# Redesigning a minibinder's grip on an anti-sigma factor antagonist, one trial at a time

The target is an anti-sigma factor antagonist from a Leptospiraceae bacterium.

Target sequence: MNQNIIPYFLDNDHGILRSNSSNVELMALVEEQESGLKIRFHGSLGLENHRELRRVLEDVLARTSRNQILVDLSRVTSISSSGFGALVDFRHRLQGSQRSLRLCNLSADCRQVLHLLNLNTIFDIC

Starting binder, a 70-residue minibinder: GLSPFARAFVKAMAKNLFPDPEEREKFSEKPPFSFTEEEVEEILDKSGGNLKEIKKRFKELFQKKYEESQ

Folding the sequences together gives this model.
Amino acid sequence: MNQNIIPYFLDNDHGILRSNSSNVELMALVEEQESGLKIRFHGSLGLENHRELRRVLEDVLARTSRNQILVDLSRVTSISSSGFGALVDFRHRLQGSQRSLRLCNLSADCRQVLHLLNLNTIFDIC
Amino acid sequence: GLSPFARAFVKAMAKNLFPDPEEREKFSEKPPFSFTEEEVEEILDKSGGNLKEIKKRFKELFQKKYEESQ
């Protein structure tokens, strides 16, 4: 029916041998909506995958002209300072082109980290 | 009707899901596919948070949609 969700997988390349096996470190689900672009992440966002997170966000930034970007964190169980750092950088890049970012559905634990890092004044939360 | 943005992302998705150059070429030249919320939720529920299993199930579903489109 409504086929408009696009999964995007990023494998890590840790160490010299670059994966003794292929490990998927990050998944994003990308969906165009009437109001803008929605990106959903799954699992954790942190030091283990912050490079992959930055790669997804860069790919989105390069390809969309939508003015409103919504990041849905409902299936994200944890976000570390490195994960939030990637999102801060993404927000700054969007602001440079008069585009906005909203973070939605943060868990209580993730919201607590957001407040600890004093980022609650930076992000538009929903 | 996929938008130009969605078409670009579906092509990137196909490249990501099928690293073999021959499969990548094959799938990148066909009408791009995306997924419904129902398909996504079923895959997520059945995979239990395992990203490798999630990717495998999306790859299988993409292959199925491709074959049905021929």

Every structure and binding outcome below was computed by structure prediction; none was measured.

Trial 1. For the D45W/K55M variant, predicted affinity for the target fell far below that of the incumbent, here the starting design, which stayed in place. In the incumbent, D45 on the binder's helix 3 formed a salt bridge with the target's R75. K55 on helix 4 paired with the target's D11 and packed against its F9 and V24. The variant had no reliably modelled pose, so its new contacts can't be read. Both mutations removed a charge that had an opposite partner, which may be why the prediction dropped, though the two can't be separated.

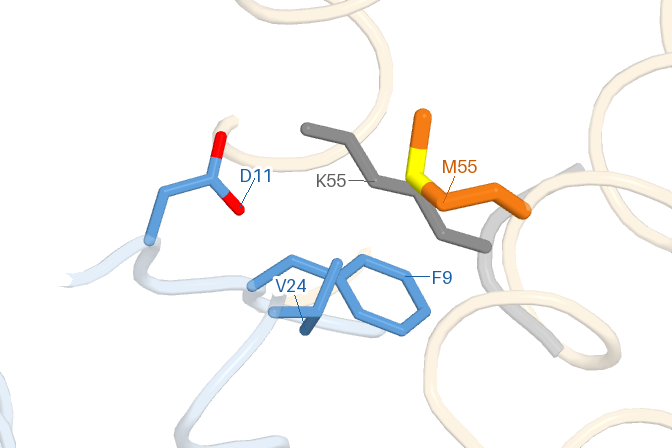
K55M in orange over the original lysine in gray, laid onto the earlier design's pose, with target residues F9, D11 and V24 in blue. Each close-up shows one of several predicted models, with close polar atoms joined by dashes; the text counts only contacts that most of the models share.

Trial 2. F35V/E39D on the binder: predicted binding about flat vs. the incumbent, which was kept. F35 lies in the loop before helix 3, where its backbone hydrogen-bonded with the backbones of the target's N4 and I5 while its ring packed on P7. V35 kept backbone hydrogen bonds to both residues but packed on I5 instead. E39, on helix 3, had no steady target contact, and neither did D39. Elsewhere, the binder's E37 gained a backbone hydrogen bond to the target's Q3, and F62 reached P7. Those gains may have offset the smaller side chain at 35.

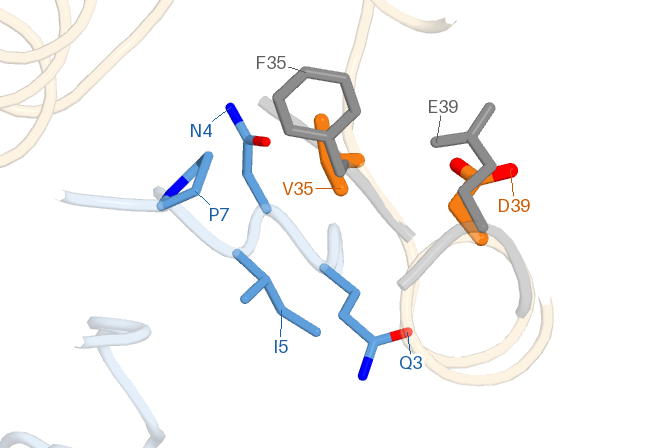
F35V/E39D, with target residues Q3, N4, I5 and P7.

Trial 3. L44M in the binder, when compared with the incumbent, produced tighter predicted binding and became the new incumbent. L44, on helix 3, had packed on the target's H42 and R75. M44 kept both contacts and added the target's M27. The neighboring E41 lost its salt bridge with the target's R40 but kept the one with R75. Methionine's long, nonpolar side chain probably suits this spot, and the extra hydrophobic contact may have outweighed the lost ion pair.

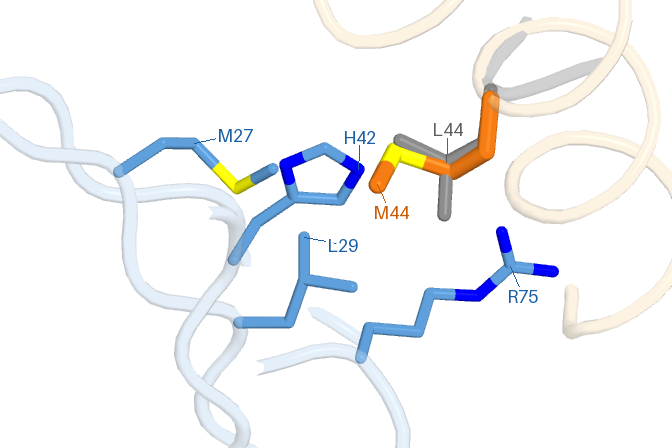
L44M, with target residues M27, L29, H42 and R75.

Trial 4. Binder with S34G — a stronger predicted hit than the incumbent, so glycine was carried forward. S34 sits in the loop before helix 3, and its side chain had packed on the target's N4. Glycine gave up that contact, but a hydrogen bond appeared between its backbone and that of the target's Q3. Having no side chain, glycine is more flexible than serine, which may have let the loop settle closer to the target's backbone.

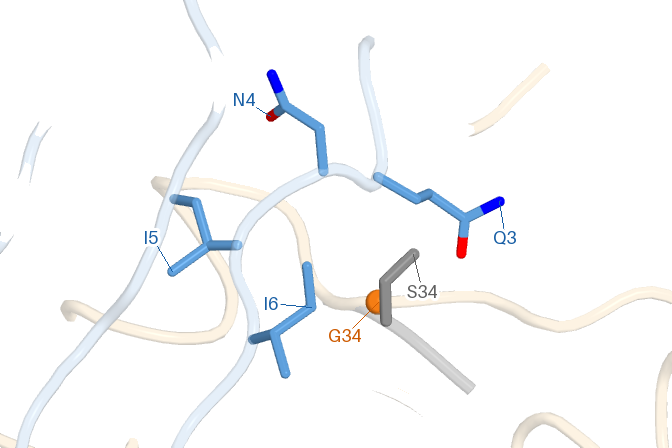
S34G, with target residues Q3, N4, I5 and I6.

Trial 5. The thing to know about F58Y is that it greatly weakened the predicted interaction with the target; the incumbent kept its phenylalanine. F58, on helix 4, had packed on the target's P7 and F9. Tyrosine differs only by a hydroxyl group, yet the variant had no dependable pose. With no new contacts to compare, the size of the drop goes unexplained.

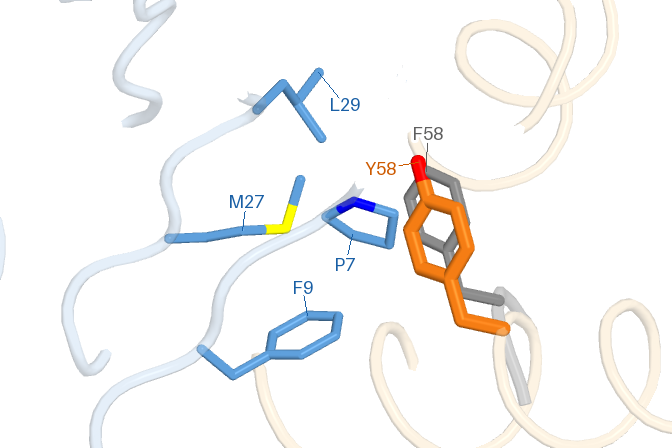
F58Y, with target residues P7, F9, M27 and L29.

Trial 6. For the A12Q variant, predicted affinity for the target stayed about level with the incumbent, which was retained. A12, on helix 1, packed on the target's Y8, and Q12 did the same. The binder's K55 also picked up a contact with the target's V24. The position appears to tolerate a longer, polar side chain, perhaps because the contact with Y8 survived.

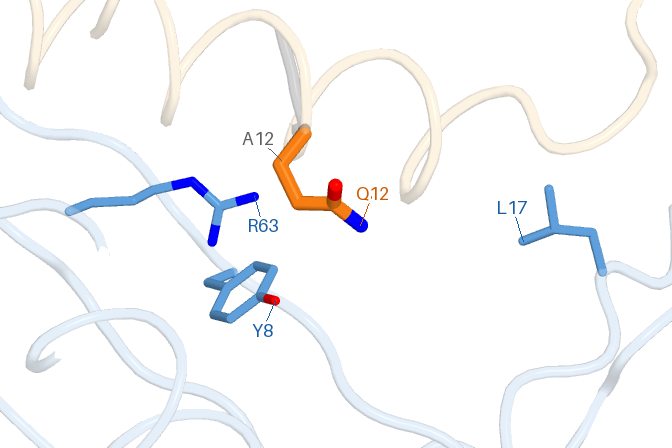
A12Q, with target residues Y8, L17 and R63.

Trial 7. E41R on the binder: predicted binding far down vs. the incumbent, which remained. E41, on helix 3, had held a salt bridge with the target's R75, and the target's R40 is also nearby. The variant had no trustworthy pose. Arginine reverses the charge, so the likely problem is repulsion where there had been attraction.

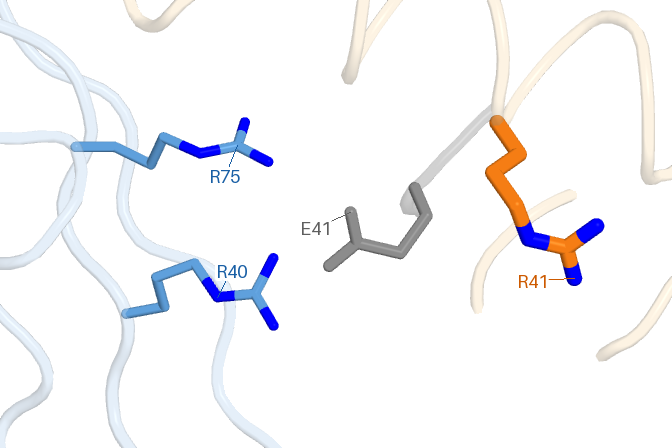
E41R, with target residues R40 and R75.

Trial 8. N16L/F58M in the binder, when compared with the incumbent, produced far looser predicted binding, and neither mutation was kept. On helix 1, the side chain of N16 had hydrogen-bonded to the backbone of the target's F9 and packed against that residue. On helix 4, F58 had packed on P7 and F9. No confident placement came back for the pair. Leucine cannot make the asparagine's hydrogen bond, and methionine is not aromatic, but the trial doesn't show which change mattered.

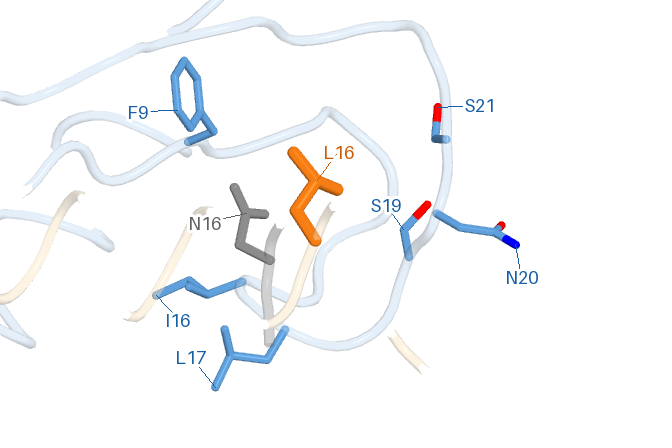
N16L, laid onto the earlier design's pose, with target residues F9, I16, L17, S19, N20 and S21.

Trial 9. Binder with M44I/K55P — a far weaker predicted hit than the incumbent, which held its place. M44, on helix 3, had packed on the target's M27, H42 and R75, and K55, on helix 4, on F9. The variant's pose was too uncertain to read. Proline tends to disrupt a helix when placed within one, so K55P is a plausible culprit, but the isoleucine was not tested alone.

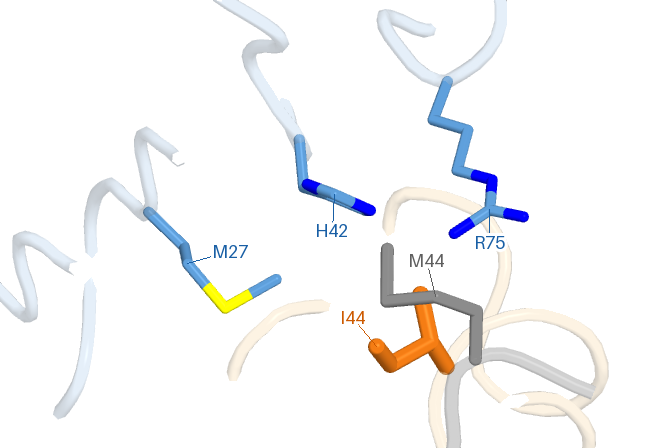
M44I, with target residues M27, H42 and R75.

Trial 10. The thing to know about E37D/F58Q is that it greatly weakened the predicted interaction with the target, and the incumbent was unchanged. E37, on helix 3, had paired with the target's R40 and packed on I5, despite the like charge of E31 close by. F58 had packed on P7 and F9. Again the model gave no clear pose. Aspartate keeps the charge on a shorter side chain, while glutamine swaps an aromatic ring for a polar group; either could have hurt.

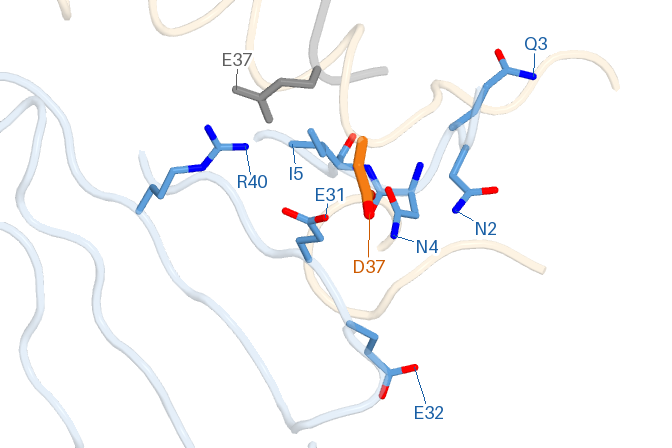
E37D, laid onto the earlier design's pose, with target residues N2, Q3, N4, I5, E31, E32 and R40.

Trial 11. For the F9L/F58Y variant, predicted affinity for the target rose relative to the incumbent, and both mutations were carried forward. F9, on helix 1, had packed on the target's I6, Y8, V30, V60 and R63; L9 kept only the first three. Y58, on helix 4, packed on P7 and F9 just as F58 had. The binder's N16 lost its hydrogen bond to the target's F9 backbone. The variant made fewer of these contacts, so they don't explain the gain. F58Y had failed alone, which suggests that its effect depends on the residue at position 9.

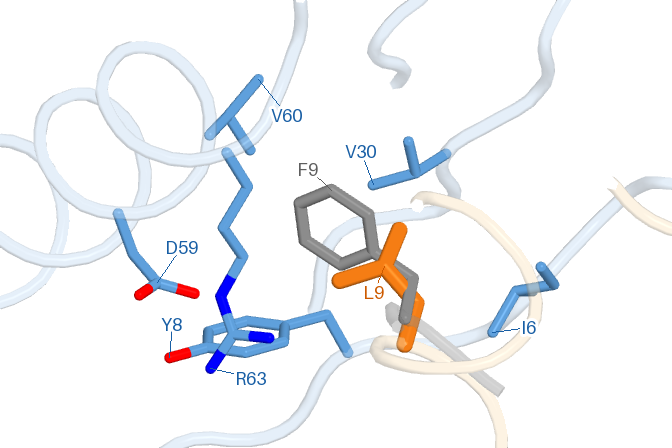
F9L, with target residues I6, Y8, V30, D59, V60 and R63.

Trial 12. M44E/I54E on the binder: predicted binding far down vs. the incumbent, which was left as it was. M44 had packed on the target's M27 and H42, and I54, on helix 4, on F9 and M27. No firm pose emerged. Both mutations put a negative charge where a nonpolar side chain had met largely hydrophobic neighbors, a likely cost, though their shares can't be divided.

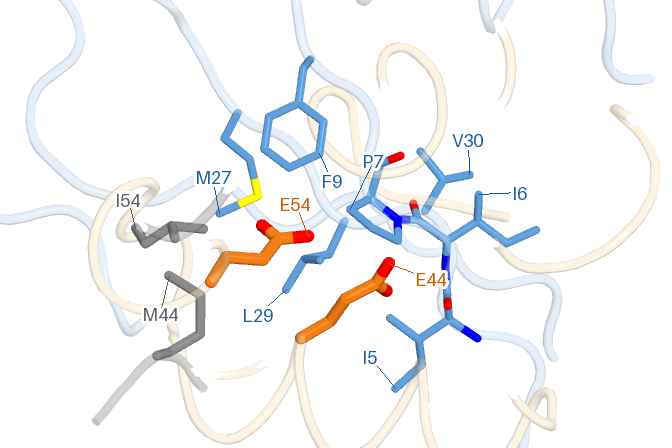
M44E/I54E, laid onto the earlier design's pose, with target residues I5, I6, P7, F9, M27, L29 and V30.

Trial 13. K52E in the binder, when compared with the incumbent, produced far looser predicted binding, so the lysine stayed. K52, on helix 4, had no steady target contact, but E52 came close to the target's E25, which carries the same charge. The binder's M13 also lost its packing on I6, and D45 its salt bridge with R75. Repulsion between the two glutamates is the simplest explanation.

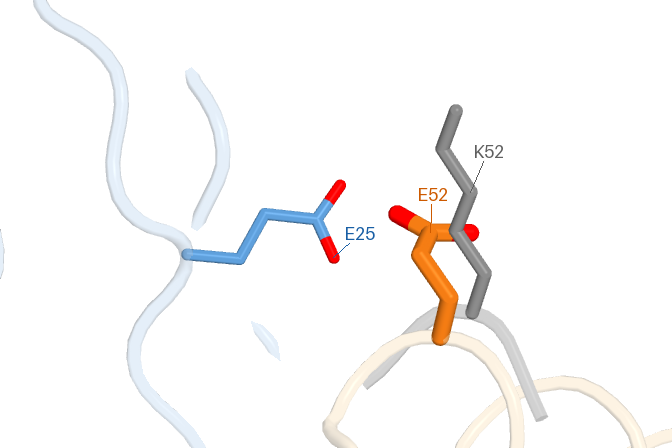
K52E, with target residue E25.

Trial 14. Binder with G49N/F62Y — a far stronger predicted hit than the incumbent, and the pair was adopted. G49, in the loop between helices 3 and 4, had made no steady contact. N49 hydrogen-bonded to the target's H42 and, through its side chain, to the backbone of G43, which it also packed against. Nearby, the binder's L51 gained a contact with H42. Position 62, on helix 4, had no steady contact before or after. The new polar side chain at 49 probably helped, but F62Y was not tested separately.

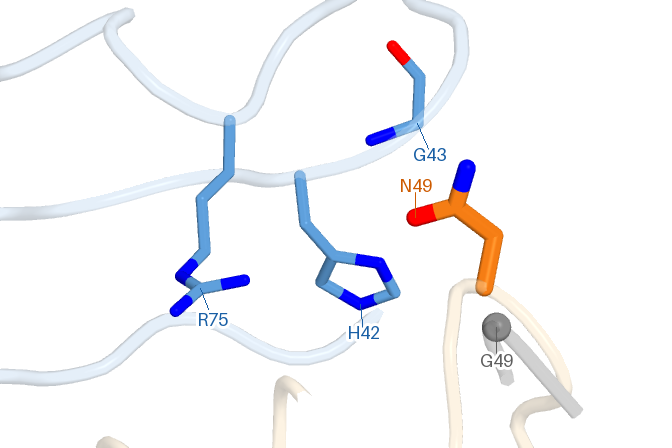
G49N, with target residues H42, G43 and R75.

Trial 15. The thing to know about F35Y/D45W is that it greatly weakened the predicted interaction with the target; the incumbent stood. Y35 kept the loop's backbone hydrogen bonds with N4 and I5 and its packing on P7. W45 lost the salt bridge with the target's R75 and found no steady contact. N49 also lost its hold on G43, while I54 gained M27. The lost charge pair is the clearer suspect, although the tyrosine can't be cleared.

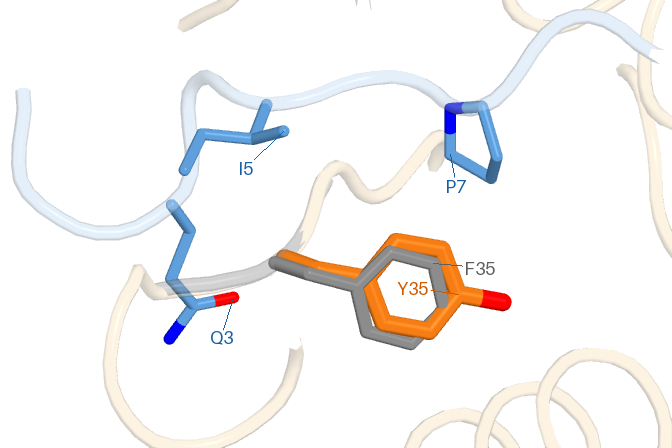
F35Y, with target residues Q3, I5 and P7.

Trial 16. For the F35M variant, predicted affinity for the target fell far below the incumbent's, and phenylalanine was kept. M35 retained the backbone hydrogen bonds with N4 and I5 and the packing on P7. The losses were on helix 1, where A12 let go of the target's Y8 and M13 of I6 and P7; I54 gained M27. Losing the aromatic ring may matter, but the contacts at position 35 itself don't show how.

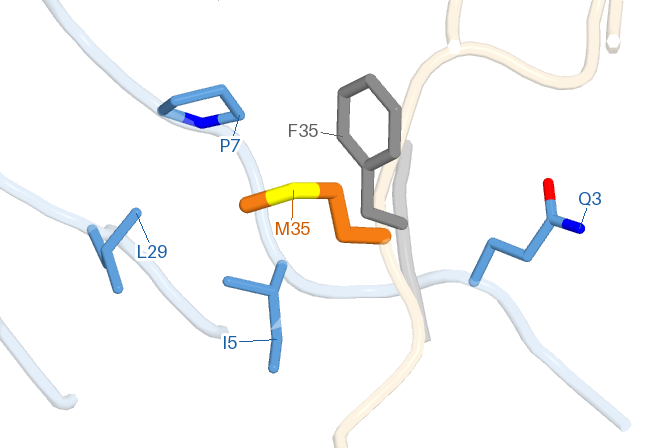
F35M, with target residues Q3, I5, P7 and L29.

Trial 17. V10A/D45A on the binder: predicted binding down vs. the incumbent, which was not replaced. On helix 1, A10 still packed on the target's I6, as V10 had. A45 lost the salt bridge with R75. A12 also lost Y8 and N49 lost G43, while I54 gained M27. Alanine has no charge to offer R75, which probably contributed, as might the smaller side chain at 10.

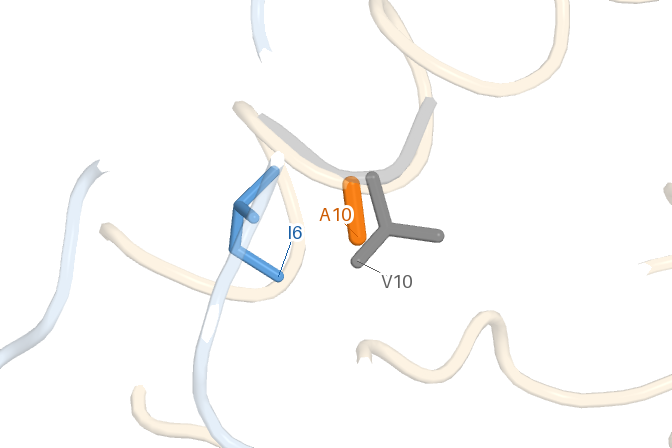
V10A, with target residue I6.

Trial 18. L9F/T36S in the binder, when compared with the incumbent, produced far looser predicted binding, and the incumbent survived. F9 kept the contacts with I6, Y8 and V30 and added V60 and R63. In the loop before helix 3, T36 had packed on the target's M1 and Q3, while S36 made only faint contact with N2, Q3 and I5. M44 lost R75, and N49 lost G43. Serine's smaller side chain may explain the weaker loop contact, but the trial doesn't separate the two mutations.

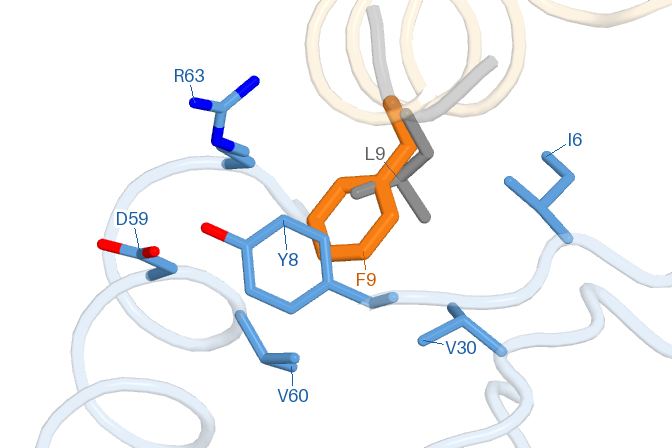
L9F, with target residues I6, Y8, V30, D59, V60 and R63.

The best design overall was the one adopted in trial 14, carrying F9L, S34G, L44M, G49N, F58Y and F62Y. It was predicted to bind far better than the starting design.

Final binder sequence: GLSPFARALVKAMAKNLFPDPEEREKFSEKPPFGFTEEEVEEIMDKSGNNLKEIKKRYKELYQKKYEESQ

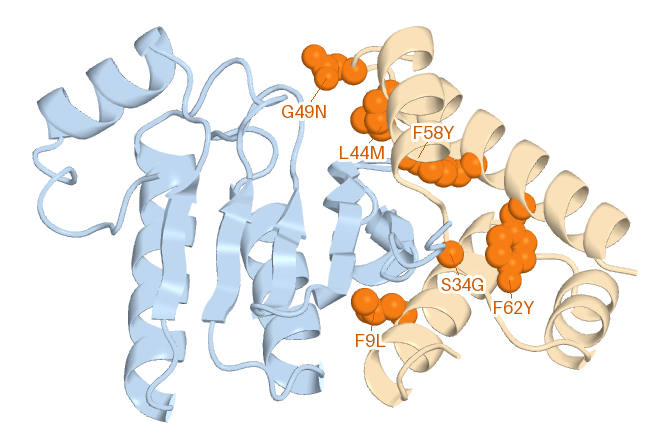
The whole final complex, with the target in pale blue, the binder in pale orange and the side chains that differ from the start as orange spheres.

What does this target want from a binder? The predictions favor a nonpolar face on helix 1, with F5, L9, V10, M13 and L17 meeting target residues such as I6, Y8, F9 and V30. Most of that face went untested, but A12 tolerated glutamine. Leucine at 9 did well alongside Y58, and the trial that restored phenylalanine there, together with T36S, did badly.

In the loop before helix 3, glycine at 34 and phenylalanine at 35 are favored. Methionine at 35 failed alone, while valine was roughly neutral in an earlier design, paired with E39D.

Helix 3 should present acids to the target's R40 and R75. Reversing the charge at 41 was costly, and every variant that removed the acid at 45 did worse, though always with a second mutation. Between them, position 44 favors methionine.

Asparagine at 49 looks valuable for reaching H42 and G43, with some doubt because F62Y came with it. On helix 4, avoid an acid at 52, near the target's E25, and be wary of one at 54, which faces F9. Keep an aromatic side chain at 58, and choose it together with the residue at 9: tyrosine failed beside F9 but worked beside L9.